How can a small protein hold on to a surface that mixes exposed strand backbone, hydrophobic side chains and charges of both signs? Backbone groups that give up water need new hydrogen-bond partners, hydrophobic groups need a close-fitting cover, and charges need compatible neighbours. Here a 69-residue minibinder faces that problem on a fibronectin type-III domain-containing protein from Candidatus Cloacimonadota. All structures and outcomes here are computed, and none rests on a measurement.

Target sequence: MKRSNPLDPNGNGDITVPEPVTGISHTTSSQHQNPCWVNIKWVANSASNTDGYFIYRGMGYYSSYALVGDVKTNEFMHSSADDPSVQPKIDFYYRISAYKIYPEGKLEGRRSEPYWVRIP

Starting binder sequence: DDKNYRSLIISIEKDGKVLYITFKYDKNGNLVGVKAQLLGGSEILEVKNKKEAKKALEKVKEIVKKFLQ

Computed backbone of the complex, before any changes:
């Protein structure tokens, strides 16, 4: 019908925008561990629907969110070894979106609901 | 809040850094937002309204130019 314009938000049932991810879970480093980290996993979307995932982090449920990851798998390691803003005993909120790659760029699906994390 | 919008993201890599440019479009295909940020970093530019978004394209060109220098 109209698959030639991925920018059309009113696209019909053949829209190729990926669905929100589901099944988000996490583990963290132990208390006093250095580097500290959170490892986030989710249920992988269908490969025909998704080429990768963006990971965003905010400091509050309703805060602004910054892009902190761009991965091809259904898992993201966020470690103070790579990002010194990762710290224990601070509330972080993660949102994840899937994307599909087009010549124009990465077309992002809707972000998941905020997922609360606190590293001990 | 993003039910009726589409976000198109491009990335530009140089010297181990990645610059992300996000273009946000409304349901009619109009550009209504532009964001530029380094991966894991603070945003350099964010414009969230239609009238300012088109003007921001020139700022994006300058940001990309400086990033590639």
């Amino acid at each position: 019908m109209k698959r030639s314009n991925p920018l059309d938000p009113n696209g019909n049932g053949d829209i190729t925008v990926p669905e929100p991810v589901t099944g988000i879970s996490h583990t963290t480093s132990s208390q006093h561990q250095n580097p500290c980290w959170v490892n986030i996993k989710w249920v992988a979307n269908s490969a025909s629907n998704t080429d990768g995932y963006f990971i965003y982090r905010g400091m509050g449920y309703y805060s602004s969110y910054a892009l902190v990851g761009d991965v091809k798998t259904n898992e993201f390691m966020h470690s103070s070894a790579d990002d010194p803003s990762v710290q224990p005993k601070i509330d972080f909120y993660y949102r994840i979106s899937a994307y599909k790659i087009y010549p124009e760029g990465k077309l992002e699906g809707r972000r998941s609901e905020p997922y609360w994390v606190r590293i001990p | 809040d993003d039910k009726n919008y589409r976000s198109l993201i491009i990335s530009i890599e140089k010297d181990g850094k990645v610059l992300y440019i996000t273009f946000k479009y409304d349901k009619n295909g109009n550009l209504v937002g532009v964001k530029a940020q380094l991966l894991g970093g603070s945003e350099i530019l964010e414009v969230k309204n239609k009238k300012e978004a088109k003007k921001a394209l020139e700022k994006v060109k300058e940001i990309v130019k400086k990033f590639l220098q």

Each trial changes the parent sequence, meaning the best binder design so far, and is compared with it.

## Trial 1: Ser7 and Lys27

What happens with aspartate in place of Ser7, in the binder's first strand, and glutamate in place of Lys27, in a loop?

Result: Predicted affinity decreases sharply. Asp7 keeps the backbone hydrogen bond with target Glu108 but puts a negative charge beside that acid, which probably repels it. Glu27 only grazes target Pro9, where lysine packs, and binder Lys35 loses its hydrogen bond to target Tyr65. Either change may contribute.

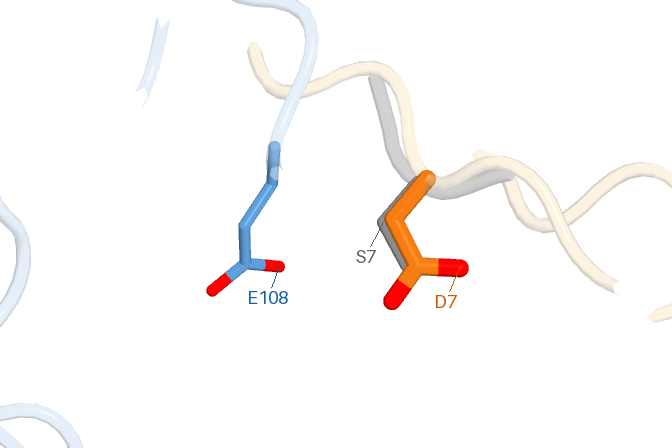
Aspartate in place of Ser7 beside target Glu108, with the old side chain gray, the new one orange and the target blue. Dashes in these pictures mark polar contacts in a single prediction; the text follows the consensus of the predictions, so the two can differ.

## Trial 2: Asn4

How does tryptophan in place of Asn4, in the loop before the first strand, fare?

Result: This design is predicted to bind more tightly and becomes the parent sequence. Asn4 hardly reaches target Pro9, whereas Trp4 lies against target Arg110 and makes a backbone hydrogen bond to it. A broad aromatic ring suits arginine's flat, charged end, which may explain the gain. Nearby, binder Tyr5 takes over packing against target Pro9 from binder Arg6, and binder Ser7 adds a hydrogen bond to target Glu108.

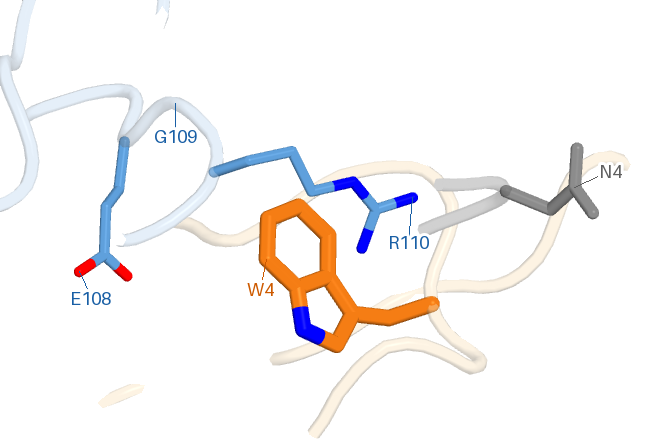
Tryptophan in place of Asn4 near target Glu108, Gly109 and Arg110, with the old binder laid onto the new pose.

## Trial 3: Tyr20

What does histidine in place of Tyr20 do in the second strand?

Result: The change is expected to reduce affinity. Both rings rest against target Phe54, Leu67 and Asp70, but only tyrosine hydrogen-bonds to Asp70, probably because its hydroxyl reaches farther. A new hydrogen bond between binder Ser11 and target Lys106 apparently does not compensate.

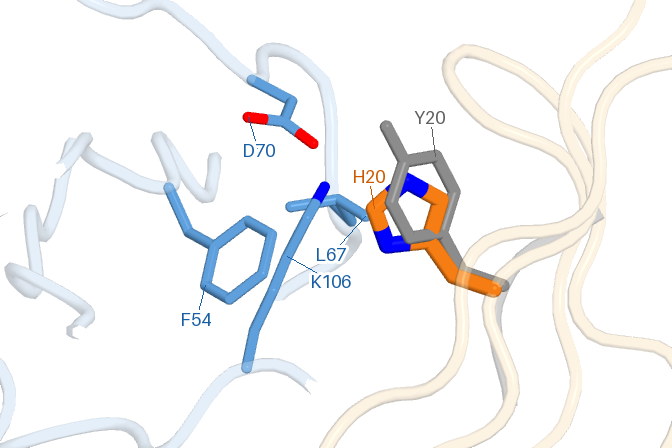
Histidine in place of Tyr20, with target Phe54, Leu67, Asp70 and Lys106.

## Trial 4: Ile9 and Gln37

What follows from asparagine in place of Ile9, in the first strand, and serine in place of Gln37, in the third?

Result: The variant scores below the parent sequence. Asn9 keeps the packing against target Phe54 and the backbone pairing with Lys106, but loses contact with Glu108. Gln37 lies against target Ala66 and Leu67 and hydrogen-bonds to the Leu67 backbone, while the shorter serine only brushes Leu67. That looks like the greater loss, though this trial cannot separate the two.

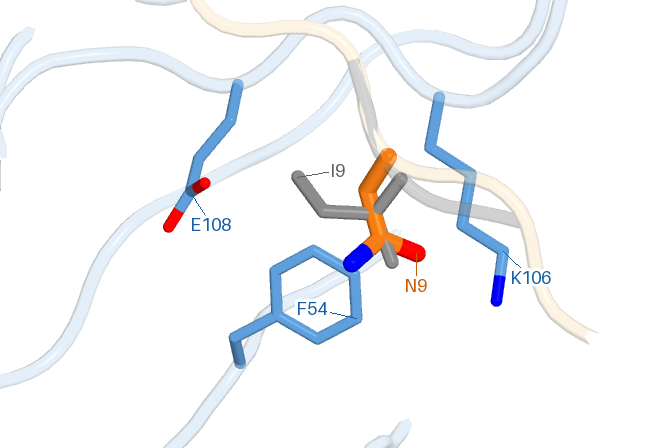
Asparagine in place of Ile9, with target Phe54, Lys106 and Glu108.

## Trial 5: Ile9

What about threonine in place of Ile9, on its own?

Result: Predicted affinity is about the same, and the parent sequence stays. Threonine, branched like isoleucine, still touches target Phe54 and pairs with the backbone of target Lys106. The packing against target Glu108 disappears at little apparent cost.

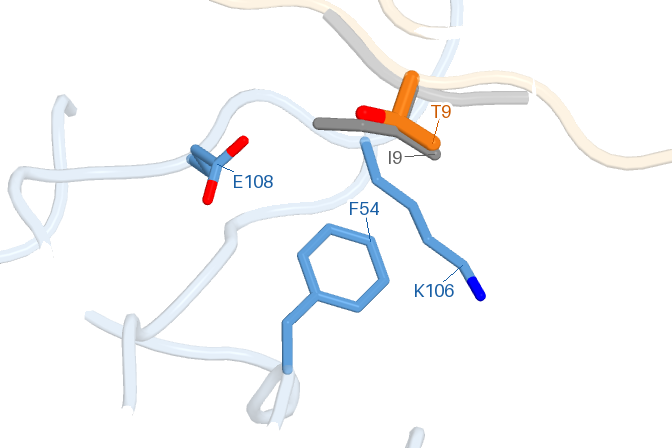
Threonine in place of Ile9, with target Phe54, Lys106 and Glu108.

## Trial 6: Tyr5 and Tyr25

How does the binder respond to phenylalanine in place of Tyr5 and arginine in place of Tyr25, in its first and second strands?

Result: It scores about level with the parent sequence, and neither change is kept. Phe5 lacks tyrosine's hydroxyl and loses both the hydrogen bond to target Asn12 and the contact with Pro9. Arg25 still lies against target Leu7, plausibly using its long carbon chain. Binder Leu8 gains contact with target Lys106, which may offset the losses.

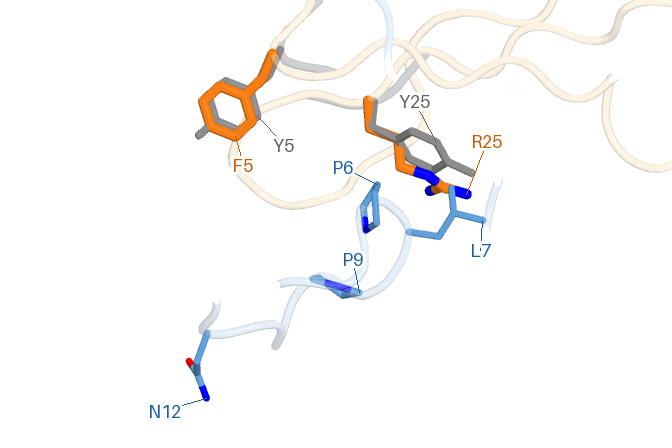
Phenylalanine in place of Tyr5 and arginine in place of Tyr25, with target Pro6, Leu7, Pro9 and Asn12.

## Trial 7: Ile9

What is the effect of serine in place of Ile9?

Result: Predicted affinity is essentially unchanged, so Ile9 remains. Even this small polar residue keeps the contact with target Phe54 and the backbone bond with Lys106, while giving up Glu108. Position 9 seems to contribute more through its backbone than its bulk, which points toward position 37 as the cause in trial 4.

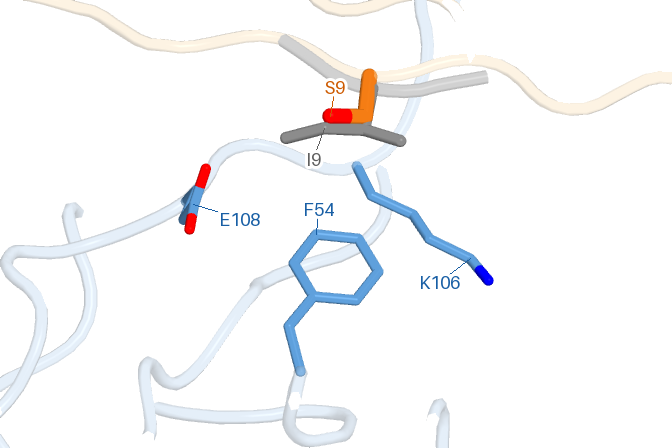
Serine in place of Ile9, with target Phe54, Lys106 and Glu108.

## Trial 8: Arg6 and Gly40

What comes of glycine in place of Arg6, in the first strand, and alanine in place of Gly40, in a loop?

Result: The variant is expected to be a much weaker binder. Arg6 hydrogen-bonds to the backbone of target Pro6 and rests against Leu107; glycine makes no lasting contact. Binder Trp4 also lets go of target Arg110, and binder Tyr5 of target Pro9. Ala40 keeps the backbone bond with target Leu67, so a loosened first strand is the likelier cause, though unproven.

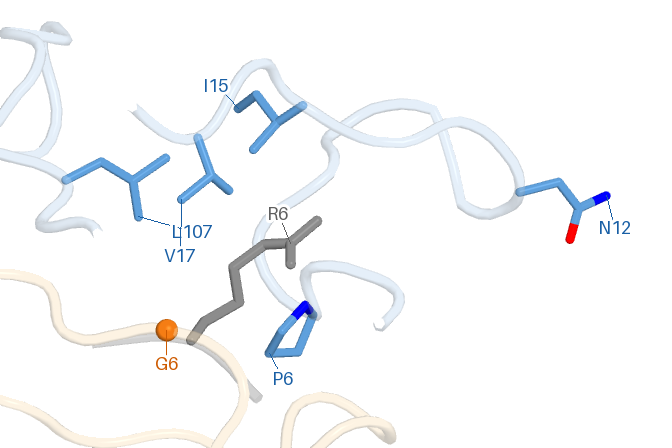
Glycine in place of Arg6, with target Pro6, Asn12, Ile15, Val17 and Leu107.

## Trial 9: Gln37

How does leucine in place of Gln37 fare?

Result: The design scores far below the parent sequence. The complex cannot be modelled reliably, so leucine's contacts are unknown. Its side chain cannot replace glutamine's hydrogen bond to the backbone of target Leu67, which suggests that this spot needs a polar tip as well as bulk.

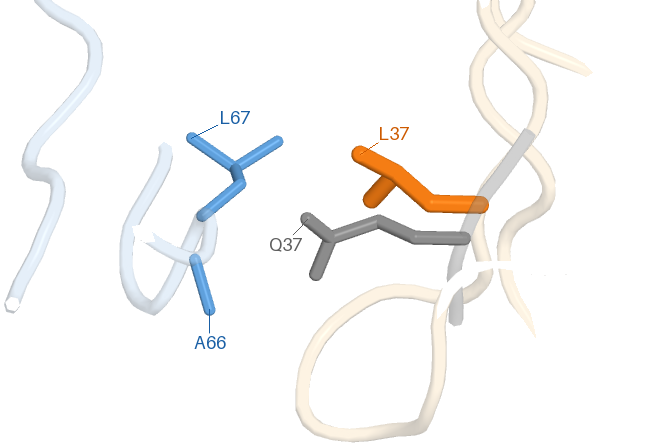
Leucine in place of Gln37, with target Ala66 and Leu67.

## Trial 10: Ser7 and Gly40

What happens with glutamine in place of Ser7 and leucine in place of Gly40?

Result: The pair is expected to reduce affinity greatly. Gln7 keeps the backbone pairing with target Glu108 but loses serine's additional hydrogen bond to it. Leu40 retains the backbone bond with target Leu67 and adds packing against Val68 and Asp83, while binder Trp4 loses its bond to target Arg110. The lost hydrogen bonds may outweigh the added packing, but neither change is tested alone.

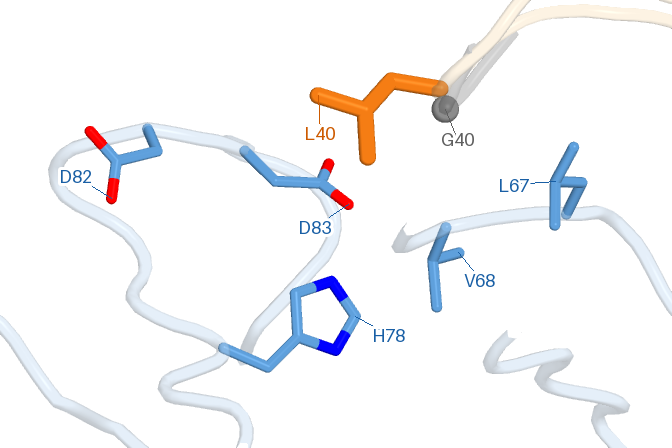
Leucine in place of Gly40, with target Leu67, Val68, His78, Asp82 and Asp83.

## Trial 11: Ile9 and Tyr20

What does glutamine in place of both Ile9 and Tyr20 do?

Result: Predicted affinity decreases steeply, and no trustworthy arrangement of the complex emerges. In the parent sequence both residues cover target Phe54, and Tyr20 also engages target Leu67 and Asp70. Since position 9 tolerates threonine and serine, losing the tyrosine is the stronger suspect, although the longer glutamine could also fit poorly at 9.

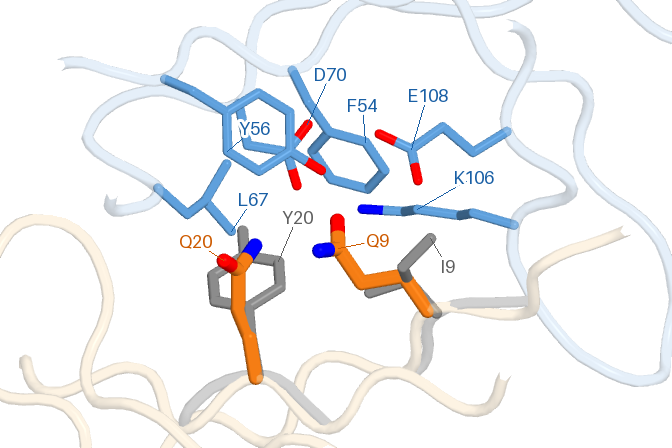
Glutamine in place of Ile9 and Tyr20, laid onto the earlier design's pose near target Phe54, Leu67, Asp70 and Lys106.

## Trial 12: Arg6 and Leu39

What follows from histidine in place of Arg6 and valine in place of the loop residue Leu39?

Result: The variant is predicted to bind far more weakly, and its placement on the target is uncertain. Arg6 reaches target Pro6 and Leu107, while Leu39 spans target Leu67, Val68 and Gly69. Both replacements are shorter and may fail to reach, but there are no dependable contacts to confirm this.

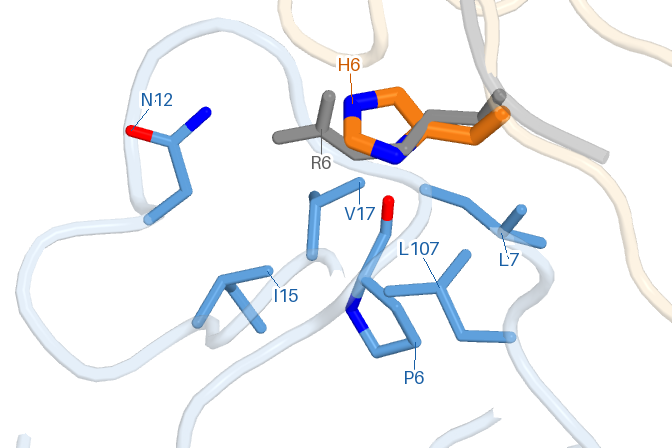
Histidine in place of Arg6, laid onto the earlier design's pose near target Pro6, Asn12, Ile15 and Leu107.

## Trial 13: Asp2 and Gly40

How does arginine in place of Asp2, in the opening loop, combine with leucine in place of Gly40?

Result: This design is expected to be a weaker binder. Asp2 makes a backbone hydrogen bond to target Arg110; Arg2 instead lies against it, bringing two positive charges together. Leu40 again touches target Val68 and Asp83, but here loses the backbone bond with Leu67. Binder Trp4 also loses its bond to target Arg110. Either change could be responsible.

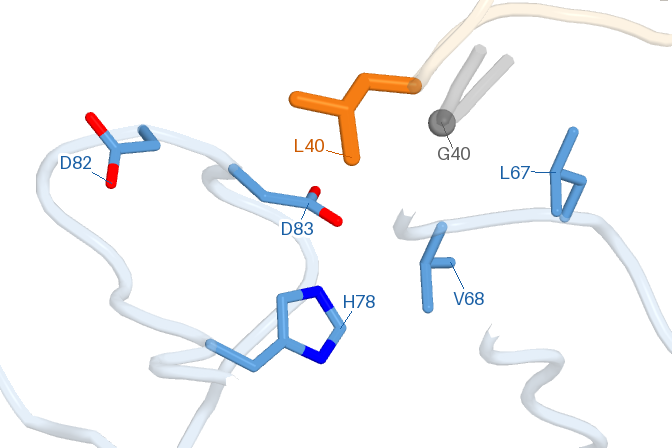
Leucine in place of Gly40 among target Leu67, Val68, His78, Asp82 and Asp83.

## Trial 14: Asn28

What is the effect of leucine in place of Asn28, in a loop?

Result: Predicted affinity holds roughly steady, and the change is not carried forward. Neither residue makes a lasting contact with the target, so the added hydrophobic surface presumably has nothing to cover.

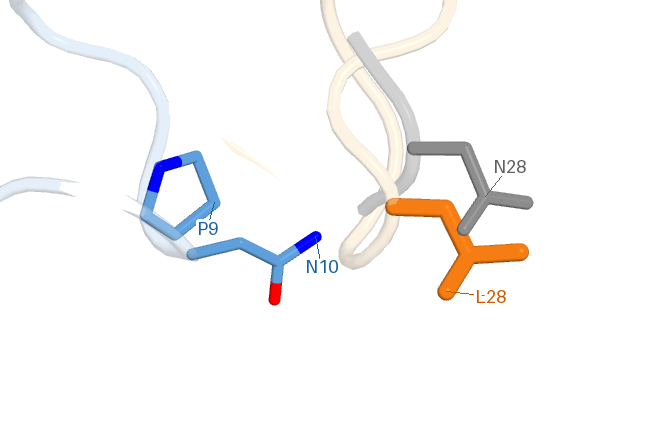
Leucine in place of Asn28, with target Pro9 and Asn10.

## Trial 15: Trp4 and Tyr5

What comes of tyrosine in place of Trp4 and tryptophan in place of Tyr5?

Result: The exchange is expected to enhance affinity, and both changes enter the parent sequence. Tyr4 preserves the packing and backbone bond with target Arg110. Trp5 gives up the hydrogen bond to target Asn12 but covers Leu7 as well as Pro9, a hydrophobic patch that plausibly suits the larger ring. Binder Asp1 also gains a salt bridge with target Arg95. The credit belongs to the pair.

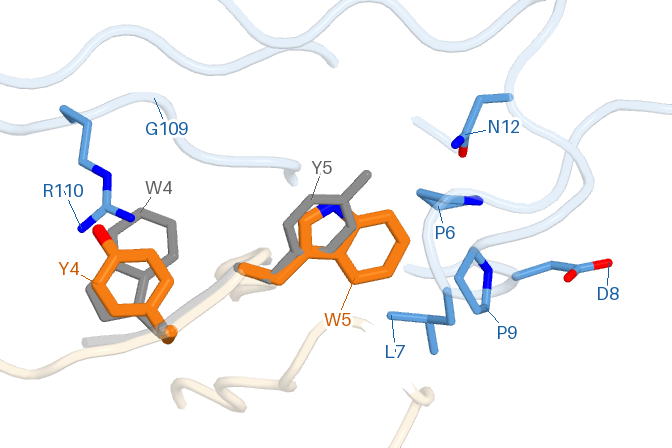
Tyrosine in place of Trp4 and tryptophan in place of Tyr5, with target Leu7, Pro9, Asn12 and Arg110.

## Trial 16: Asp1 and Tyr25

What happens with tyrosine in place of Asp1, at the start of the chain, and aspartate in place of Tyr25?

Result: The variant scores far below the parent sequence. Tyr1 cannot form the salt bridge and only skims target Arg95 and Arg110. Asp25, short and charged, hardly reaches the hydrophobic target Leu7, and binder Tyr4 loses its backbone bond to target Arg110. Both changes plausibly contribute.

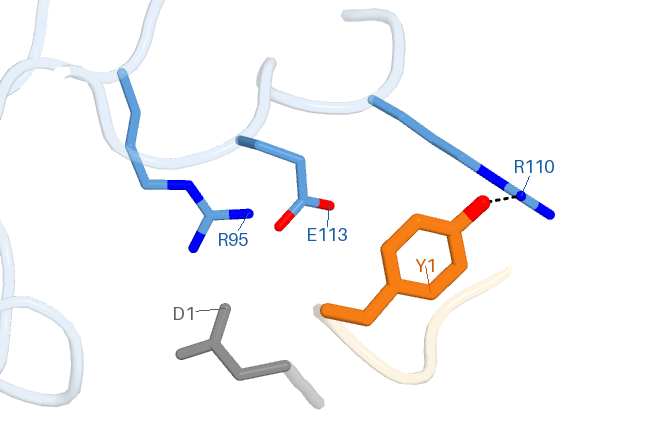
Tyrosine in place of Asp1, with target Arg95, Arg110 and Glu113.

## What the target wants

The best design comes from trial 15 and is predicted to bind more tightly than the starting binder, with a confidently modelled interface. It carries tyrosine in place of Asn4 and tryptophan in place of Tyr5.

Final binder sequence: DDKYWRSLIISIEKDGKVLYITFKYDKNGNLVGVKAQLLGGSEILEVKNKKEAKKALEKVKEIVKKFLQ

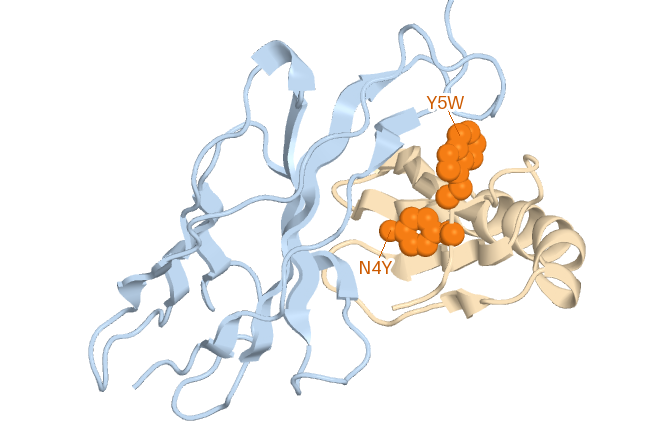
The final complex, with the target pale blue, the binder pale orange and the changed side chains, Tyr4 and Trp5, as orange spheres.

The predictions favor a binder whose backbone pairs with target Glu108, Lys106 and Leu67 through positions 7, 9 and 40. On that framework they favor an aromatic ring at 4 against target Arg110, together with a large one at 5 over target Leu7 and Pro9. Single changes support tyrosine at 20, which covers target Phe54 and bonds to Asp70, and glutamine at 37, whose polar tip reaches the backbone of target Leu67.

Paired changes suggest, less firmly, keeping the binder's acidic Asp1 near target Arg95, along with its long Arg6, small hydrogen-bonding Ser7, hydrophobic Leu39, compact Gly40 and a side chain at 25 long enough to reach target Leu7. Position 9 accepts small polar residues, and leucine at 28 makes little difference. The predictions argue against placing like charges beside target Glu108 or Arg110, and against trading the hydrogen bond at 37 for hydrophobic bulk.